# Mutating a nanobody against a Bacteroidota protein

The target was a membrane or secreted protein from Bacteroidota, possibly just one domain of it.

Target sequence: MRTLCLLLSFLCAFATIGKAQDNFQGAWKSSHGGVNSVLLITPGYFSITTYQDTSFIDTMGGTWKADGGDDVAVKIEFNTEERNQIGWEGSVPLSYADGKLTTTQSGGQQVEWTRVDNGDAPLAGSWQITGREQNGKMNTITPGARKTIKILTGTRFQWVAINTATGEFFGTGGGTYTFADGVYTEKIDFFSRDNSRVGASLTFKGKVDGNSWDHSGLSSKGEPIHEIWTK

Starting nanobody: QVQLVESGGALVQPGGSLRLSCAASGFSLSDYAMRWYRQAPGKEREWVAYINYDGSFTSYEDSVKGRFTISRDDARNTVYLQMNSLKPEDTAVYYCAKPDSSIFFPGEFSWGQGTQVTVSS

The predicted pose of the binder on its target:
Amino acid sequence: MRTLCLLLSFLCAFATIGKAQDNFQGAWKSSHGGVNSVLLITPGYFSITTYQDTSFIDTMGGTWKADGGDDVAVKIEFNTEERNQIGWEGSVPLSYADGKLTTTQSGGQQVEWTRVDNGDAPLAGSWQITGREQNGKMNTITPGARKTIKILTGTRFQWVAINTATGEFFGTGGGTYTFADGVYTEKIDFFSRDNSRVGASLTFKGKVDGNSWDHSGLSSKGEPIHEIWTK
Amino acid sequence: QVQLVESGGALVQPGGSLRLSCAASGFSLSDYAMRWYRQAPGKEREWVAYINYDGSFTSYEDSVKGRFTISRDDARNTVYLQMNSLKPEDTAVYYCAKPDSSIFFPGEFSWGQGTQVTVSS
């Protein structure tokens, strides 16, 4: 009986830690002065994007890891605003209470985020491209510093094209998505290189098999694509 | 202290041109992306143009594409907005903006006092 109580105590501690991480995952939104911010949190990766109406403003993101407290360990991989923040590592406050997520701004002000989804979907996660078909051949791509990451929650997506070694930012786009019966449809809410693409819908065929996502169809410019994404 | 001082605003006729300057002090411009915003009377401040920290990428609000050009001179710590083919709807106070972001909440800016651009016949 005493040994069972100790095991239950340890199991409760592990469940509490795991539950805290589960509470962060998903899509979150905040609005200030007509400006919309969207925070996407997947296992080990996050992004924040700010836009107003159809105009992209900025984005930042990188890796994160819970460290057992109210803080998370963060490494910044991209930031359209401040070159010096790329590669920064540190602990930042991130707390969850009563269905709300709270972040702290520079200067100590807090921002409250409202949940959009809980990150529970077949495509949820952070994906990197590992294959692309060219001239009828699927070519393997080894992930490196020059990469495209596609971040999906329960209902939202964002892709980011970056080079983590140089700090270069090549572009981002994101919005809402659905995936059902092998049909992936996305609708663009922001597109950093061309605001005129906002409101467009694109439909692709998709197959998810464990950590592999087969993705095919036509790009926004009408060009054939066939890609393999891995998480 | 961070300061942003905009200049070059004037009264011009439709079709005219202006070059706005934003002199920055208290920080190194080369570390930051920079933006121009504008605010017409009775309206919200709206984004106009963006230039990233190394100048390799620029973007513009749709109504100014092809007419406005943002540029930077990091040696002089100055950002410019070249405005061509000006229209009455370009009438506004123009502000440059420096990022003042935090982890998990970008989208904050430090602002200058602005410079008035008036386009009327």

Residues are numbered sequentially along each chain, not by an antibody scheme. All structures were computed, and every verdict on binding is a prediction drawn from a modeled interface rather than a measurement.

The site had a polar side and a greasy side. The nanobody's CDR1 loop lay along target E81, E82 and R83, while CDR2 reached target T80 and R193. From CDR3, I103 and F104 settled against a hydrophobic patch that included target F46, V74, I76 and V92. Each mutant was compared with its parent, the best design up to that point.

## 1. F57Y

Predicted affinity rose with F57Y in CDR2. The phenylalanine had rested against target R193. Tyrosine kept that contact and added a hydrogen bond to the backbone of target S192, suggesting that its hydroxyl was useful. This mutant became the parent.

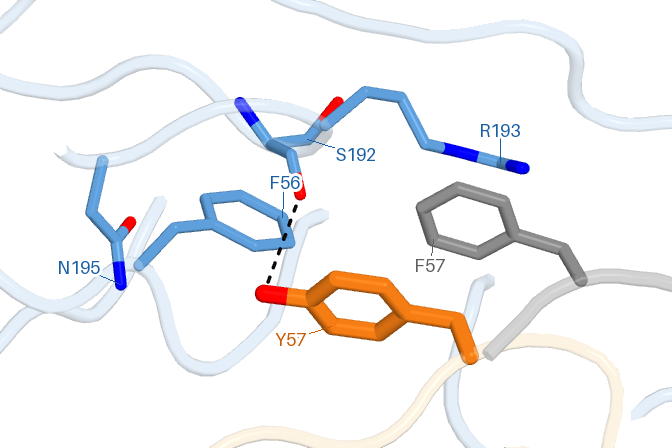
F57Y near target S192 and R193, with the old side chain in gray, the new one in orange and target residues in blue. Each close-up shows one of several predicted models, with close polar atoms joined by dashes; a bond that most other predictions lack is treated as absent in the text.

## 2. E108D

The CDR3 swap E108D improved predicted binding and was kept. Glutamate had only grazed target Q105 and Q109, whereas the shorter aspartate hydrogen-bonded to Q105. Binder Y50 also gained contact with target I57 and D58, while binder Y57 lost its bond to S192, so the benefit may not have been purely local.

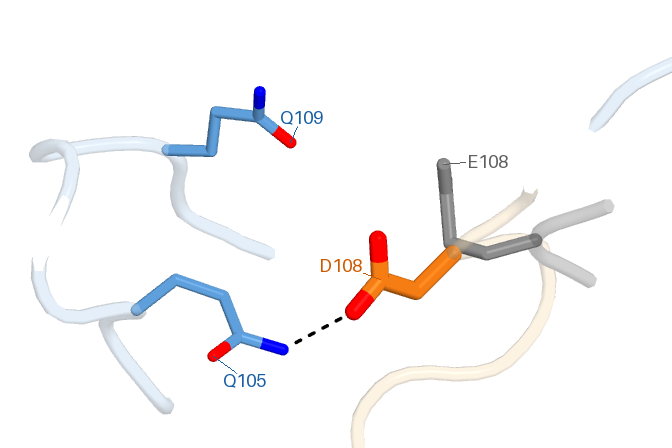
E108D beside target Q105 and Q109.

## 3. D31N

With D31N in CDR1, predicted binding was essentially unchanged. Asparagine preserved the backbone hydrogen bond with target R83 but gave up the salt bridge to it and a hydrogen bond to target N84. The negative charge seemed dispensable. The parent stayed as it was.

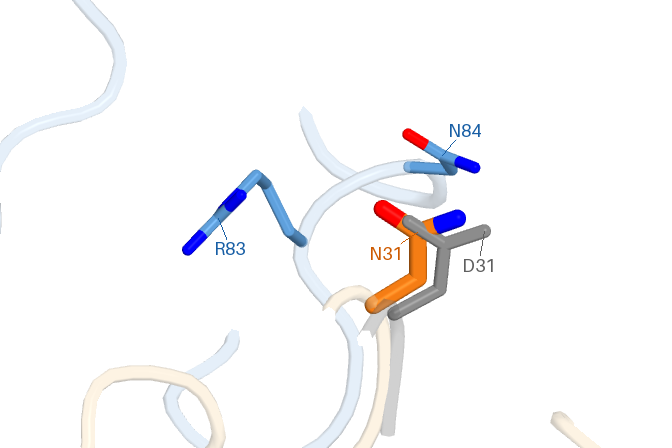
D31N alongside target R83 and N84.

## 4. N52K

Predicted affinity fell sharply with N52K in CDR2, and the mutant was dropped. Asparagine had brushed target T80, and lysine merely brushed target F169. Some CDR3 contacts with the hydrophobic patch were lost and another appeared, but these changes did not clearly explain so large a fall.

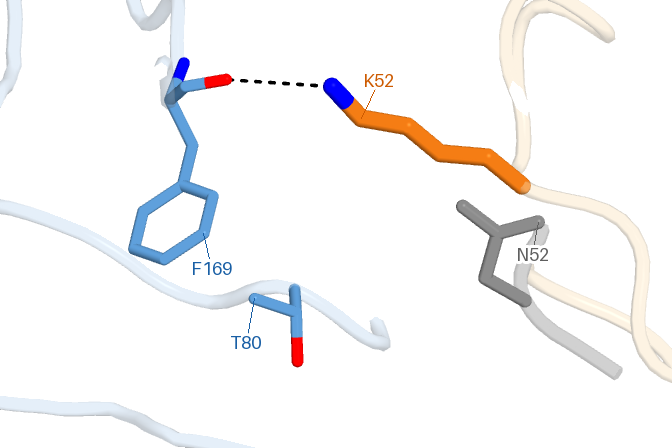
N52K with target T80 and F169.

## 5. Y57F

Undoing the first swap with Y57F was predicted to be very damaging. In the parent, Y57 lay against target F56 and I57 and hydrogen-bonded to the F56 backbone. Phenylalanine, unable to make that bond, sat by target S192 and R193 instead. This again pointed to the hydroxyl as an anchor, and Y57 was retained.

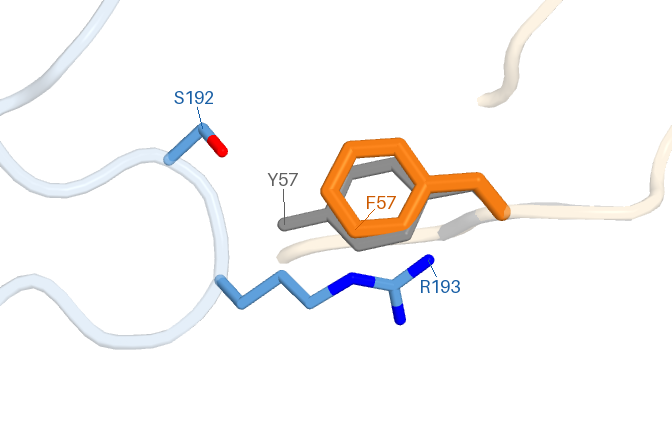
Y57F near target S192 and R193, with the old binder superimposed on the new pose.

## 6. S30Q, A33H, R35K and S102D

Combining S30Q, A33H and R35K in CDR1 with S102D in CDR3 greatly reduced predicted binding. In the parent, S30 and A33 had bonded to target R83 and E81, R35 had formed salt bridges with target D58 and E81, and S102 had bonded to target Q105. The mutant could not be placed reliably and was discarded. Crowding at position 33 was one possible cause, but no swap could be singled out.

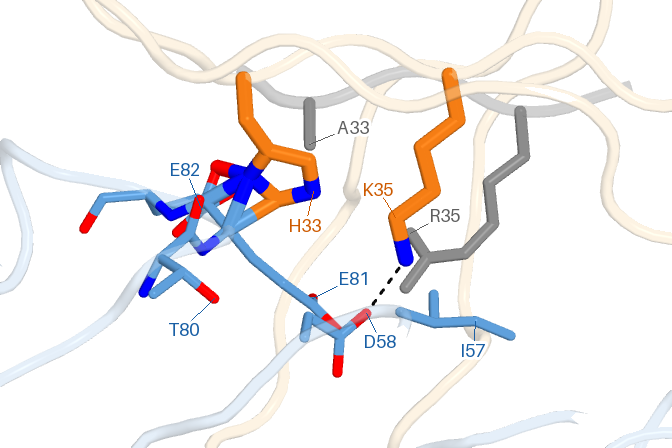
A33H and R35K near target D58, T80 and E81.

## 7. L29F, D31N, N52K and D100K

Predicted affinity was higher with L29F and D31N in CDR1, N52K in CDR2 and D100K in CDR3, and all four were carried forward. N31 kept the backbone bond with target R83, K52 now leaned on target T80, and binder Y53 gained a hydrogen bond to the backbone of target N79. Positions 29 and 100 had no consistent target contact before or after.

Removing two acids and adding two lysines may have suited this acid-rich site, though the credit could not be divided. N52K alone had been predicted to be very damaging, so its effect apparently depended on the accompanying swaps.

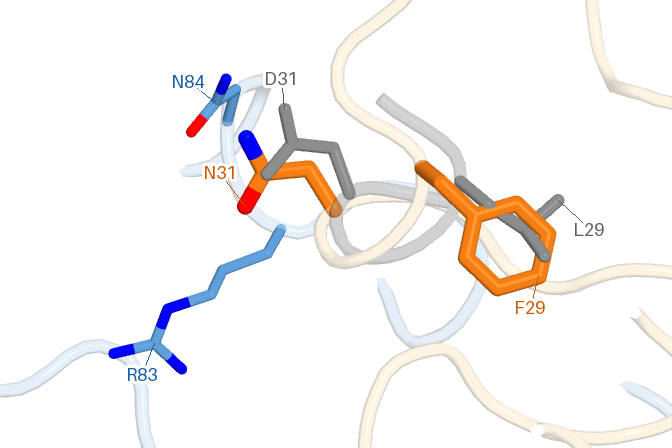
D31N and L29F, shown with target R83 and N84.

## 8. I103V

I103V in CDR3 was predicted to be tolerated, with no gain to displace the parent. The smaller valine still touched target M60, I76 and V92, losing Q85 and W88 but picking up F46. This part of the patch seemed to accept either branched hydrophobic side chain.

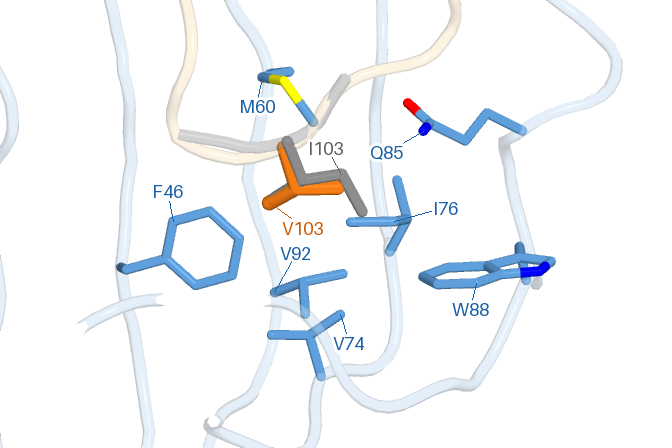
I103V among target F46, M60, I76, W88 and V92.

## 9. S59E

The CDR2 swap S59E left predicted affinity much lower and was not kept. Serine had hydrogen-bonded to the backbone of target F56, while the mutant yielded no trustworthy bound structure. Glutamate is longer, charged and lacks serine's donor hydroxyl, so it probably fitted poorly so close to the target backbone.

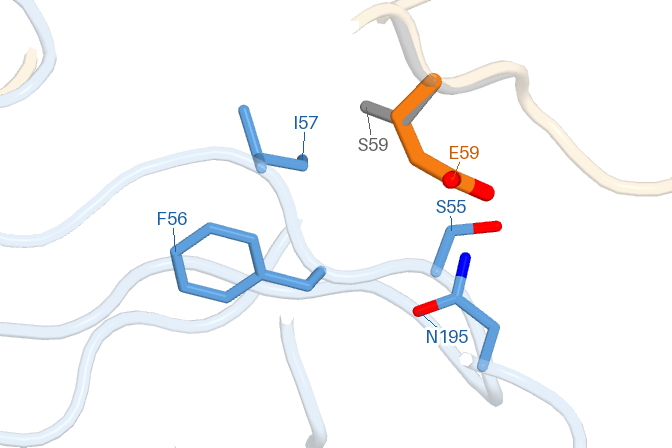
S59E near target S55, F56 and I57, with the mutant superimposed on the parent's pose.

## 10. N31D, Y50N, S59L and S101T

Predicted affinity fell steeply for N31D in CDR1, Y50N and S59L in CDR2, and S101T in CDR3. D31 regained the salt bridge with target R83, but the other three positions each gave something up. N50 lacked the ring that had covered target I57 and D58, although it bonded to the I57 backbone. L59 lost the hydrogen bond to target F56, and T101 lost those to target E82 and Q85. Together these losses probably outweighed the gains, and the parent stood.

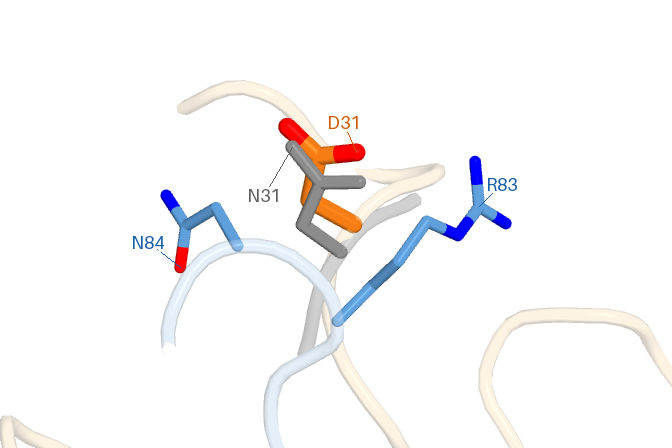
N31D next to target R83 and N84.

## 11. A33K, Y50H, K52Q and S59D

A33K in CDR1, joined by Y50H, K52Q and S59D in CDR2, was predicted to be highly damaging. K33 made a salt bridge with target E81, but the nanobody shifted. H50 had no lasting target contact, Q52 only skimmed target T80 and F169, and D59 lost the bond to target F56. An attractive charge pair apparently could not offset a loosened CDR2, and none of the swaps was kept.

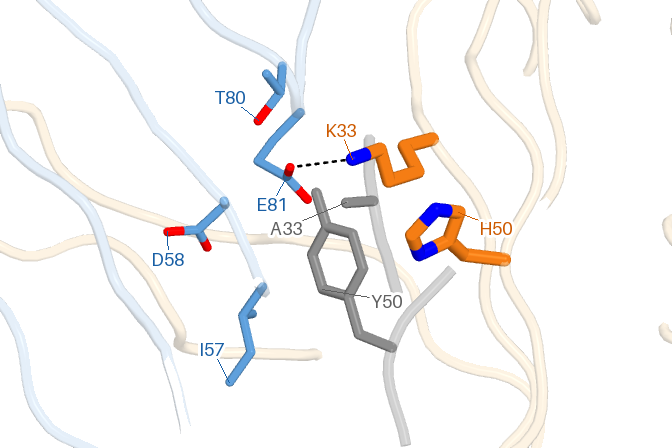
A33K and Y50H with target I57, D58, T80 and E81.

## 12. Y32N

Predicted binding held about steady with Y32N in CDR1. Tyrosine had lain against target E82 and hydrogen-bonded to it, while asparagine hardly reached E81 or E82. The ring seemed to matter less than its contacts suggested. The parent kept Y32.

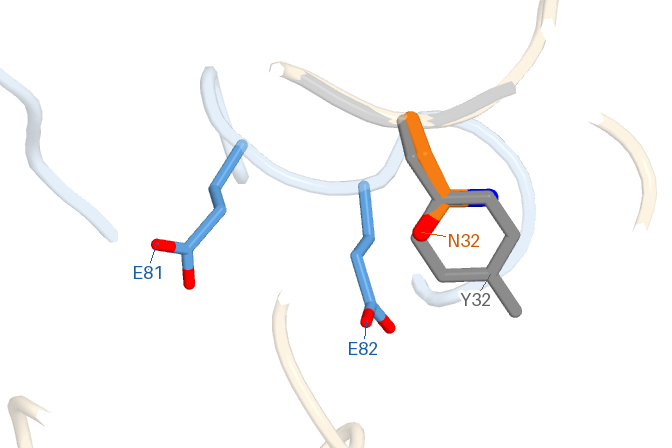
Y32N beside target E81 and E82.

## 13. P99L

P99L in CDR3 strongly reduced predicted binding and was rejected. Both residues touched target E81, so the local contact offered little explanation. Farther away, framework Y37 and W47 lost contacts with target G33, and W47 also left V35. Proline's rigid backbone may have held CDR3 in a shape that let the framework sit against the target.

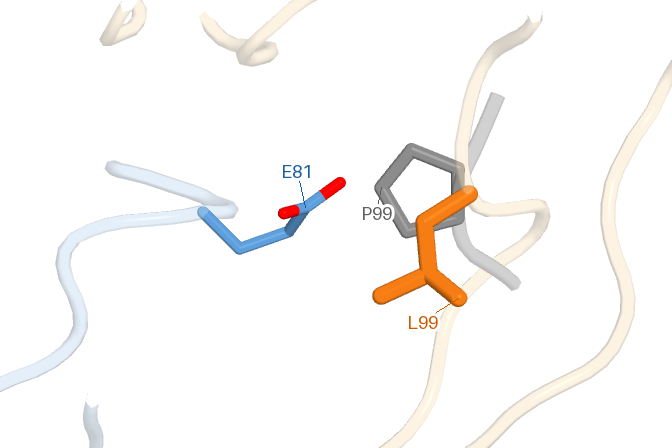
P99L next to target E81.

## 14. A33K

With A33K alone in CDR1, predicted affinity was far lower. Alanine had nestled against target E81 and bonded to it backbone to backbone, whereas the mutant had no dependable placement. Every mutant that enlarged this residue fared badly, suggesting that small size mattered more than complementary charge. A33 stayed.

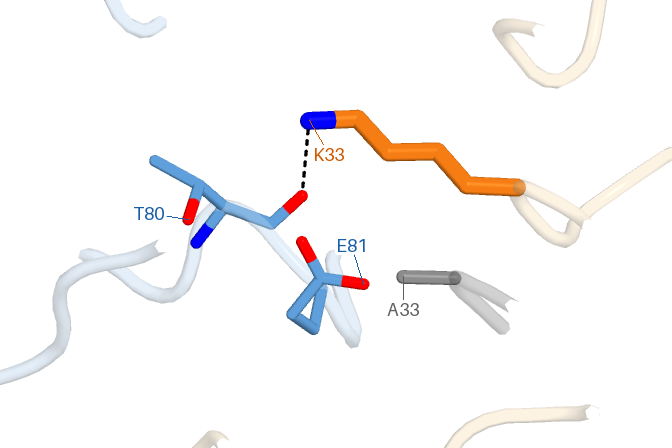
A33K near target T80 and E81.

## 15. N31D, K52S, Y57F and D108E

Predicted binding was greatly reduced when K52S in CDR2 accompanied three reversions, N31D, Y57F and D108E. D31 kept the same contacts, but the nanobody moved, and neither S52 nor E108 consistently reached the target. F57 lost the bond to target F56 and lay by F169 and R193. That echoed Y57F alone, although the other swaps may have contributed. The parent was retained.

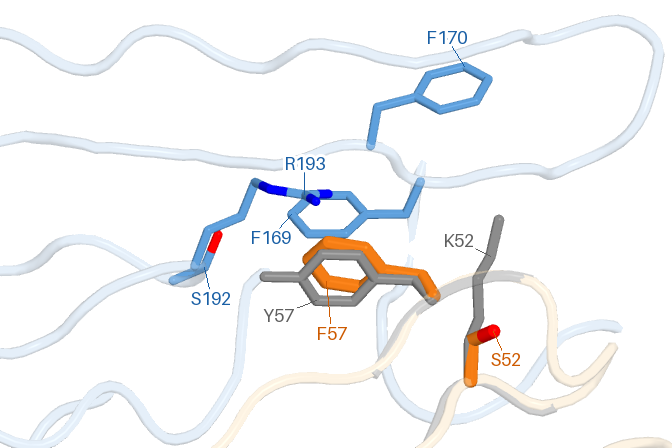
Y57F and K52S near target F169, S192 and R193, with the old binder superimposed on the new pose.

## The best design

Mutant 7 was the best overall, carrying L29F, D31N, N52K, F57Y, D100K and E108D. Its predicted affinity was far higher than the starting nanobody's, and its interface was modeled with confidence.

Final sequence: QVQLVESGGALVQPGGSLRLSCAASGFSFSNYAMRWYRQAPGKEREWVAYIKYDGSYTSYEDSVKGRFTISRDDARNTVYLQMNSLKPEDTAVYYCAKPKSSIFFPGDFSWGQGTQVTVSS

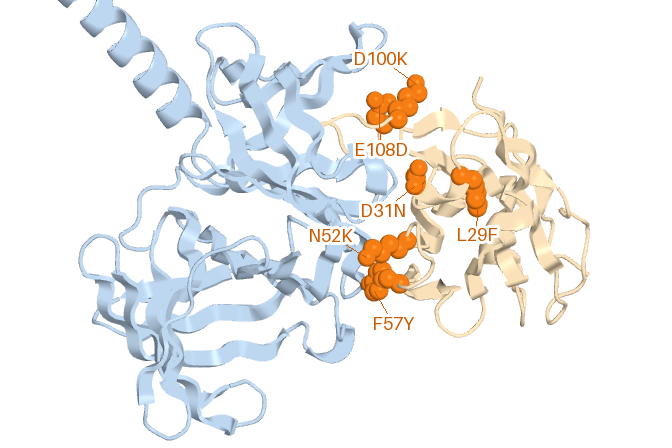
The whole final complex, with the target in pale blue, the binder in pale orange and side chains that differ from the start as orange spheres.

## What this target wants from a binder

Along target F56 to D58, the predictions favored hydroxyl-bearing CDR2 residues. Y57 had the clearest support, and both it and the small S59 bonded to the target backbone. Y50 lay alongside, though it was never changed alone. Around target E81, the favored design had a small A33, a rigid P99 and a positive R35, the last also tested only in combination.

The hydrophobic patch held a branched aliphatic residue at binder position 103 and the aromatic F104, which was never varied. Aspartate was preferred to glutamate at 108, and positions 31 and 32 tolerated asparagine. K52 was favored only together with F29, N31 and K100.

The predictions argued against bulk at binder position 33, glutamate at 59, leucine at 99 and removing the hydroxyl at 57. They also cautioned against trading a close fit for a new salt bridge.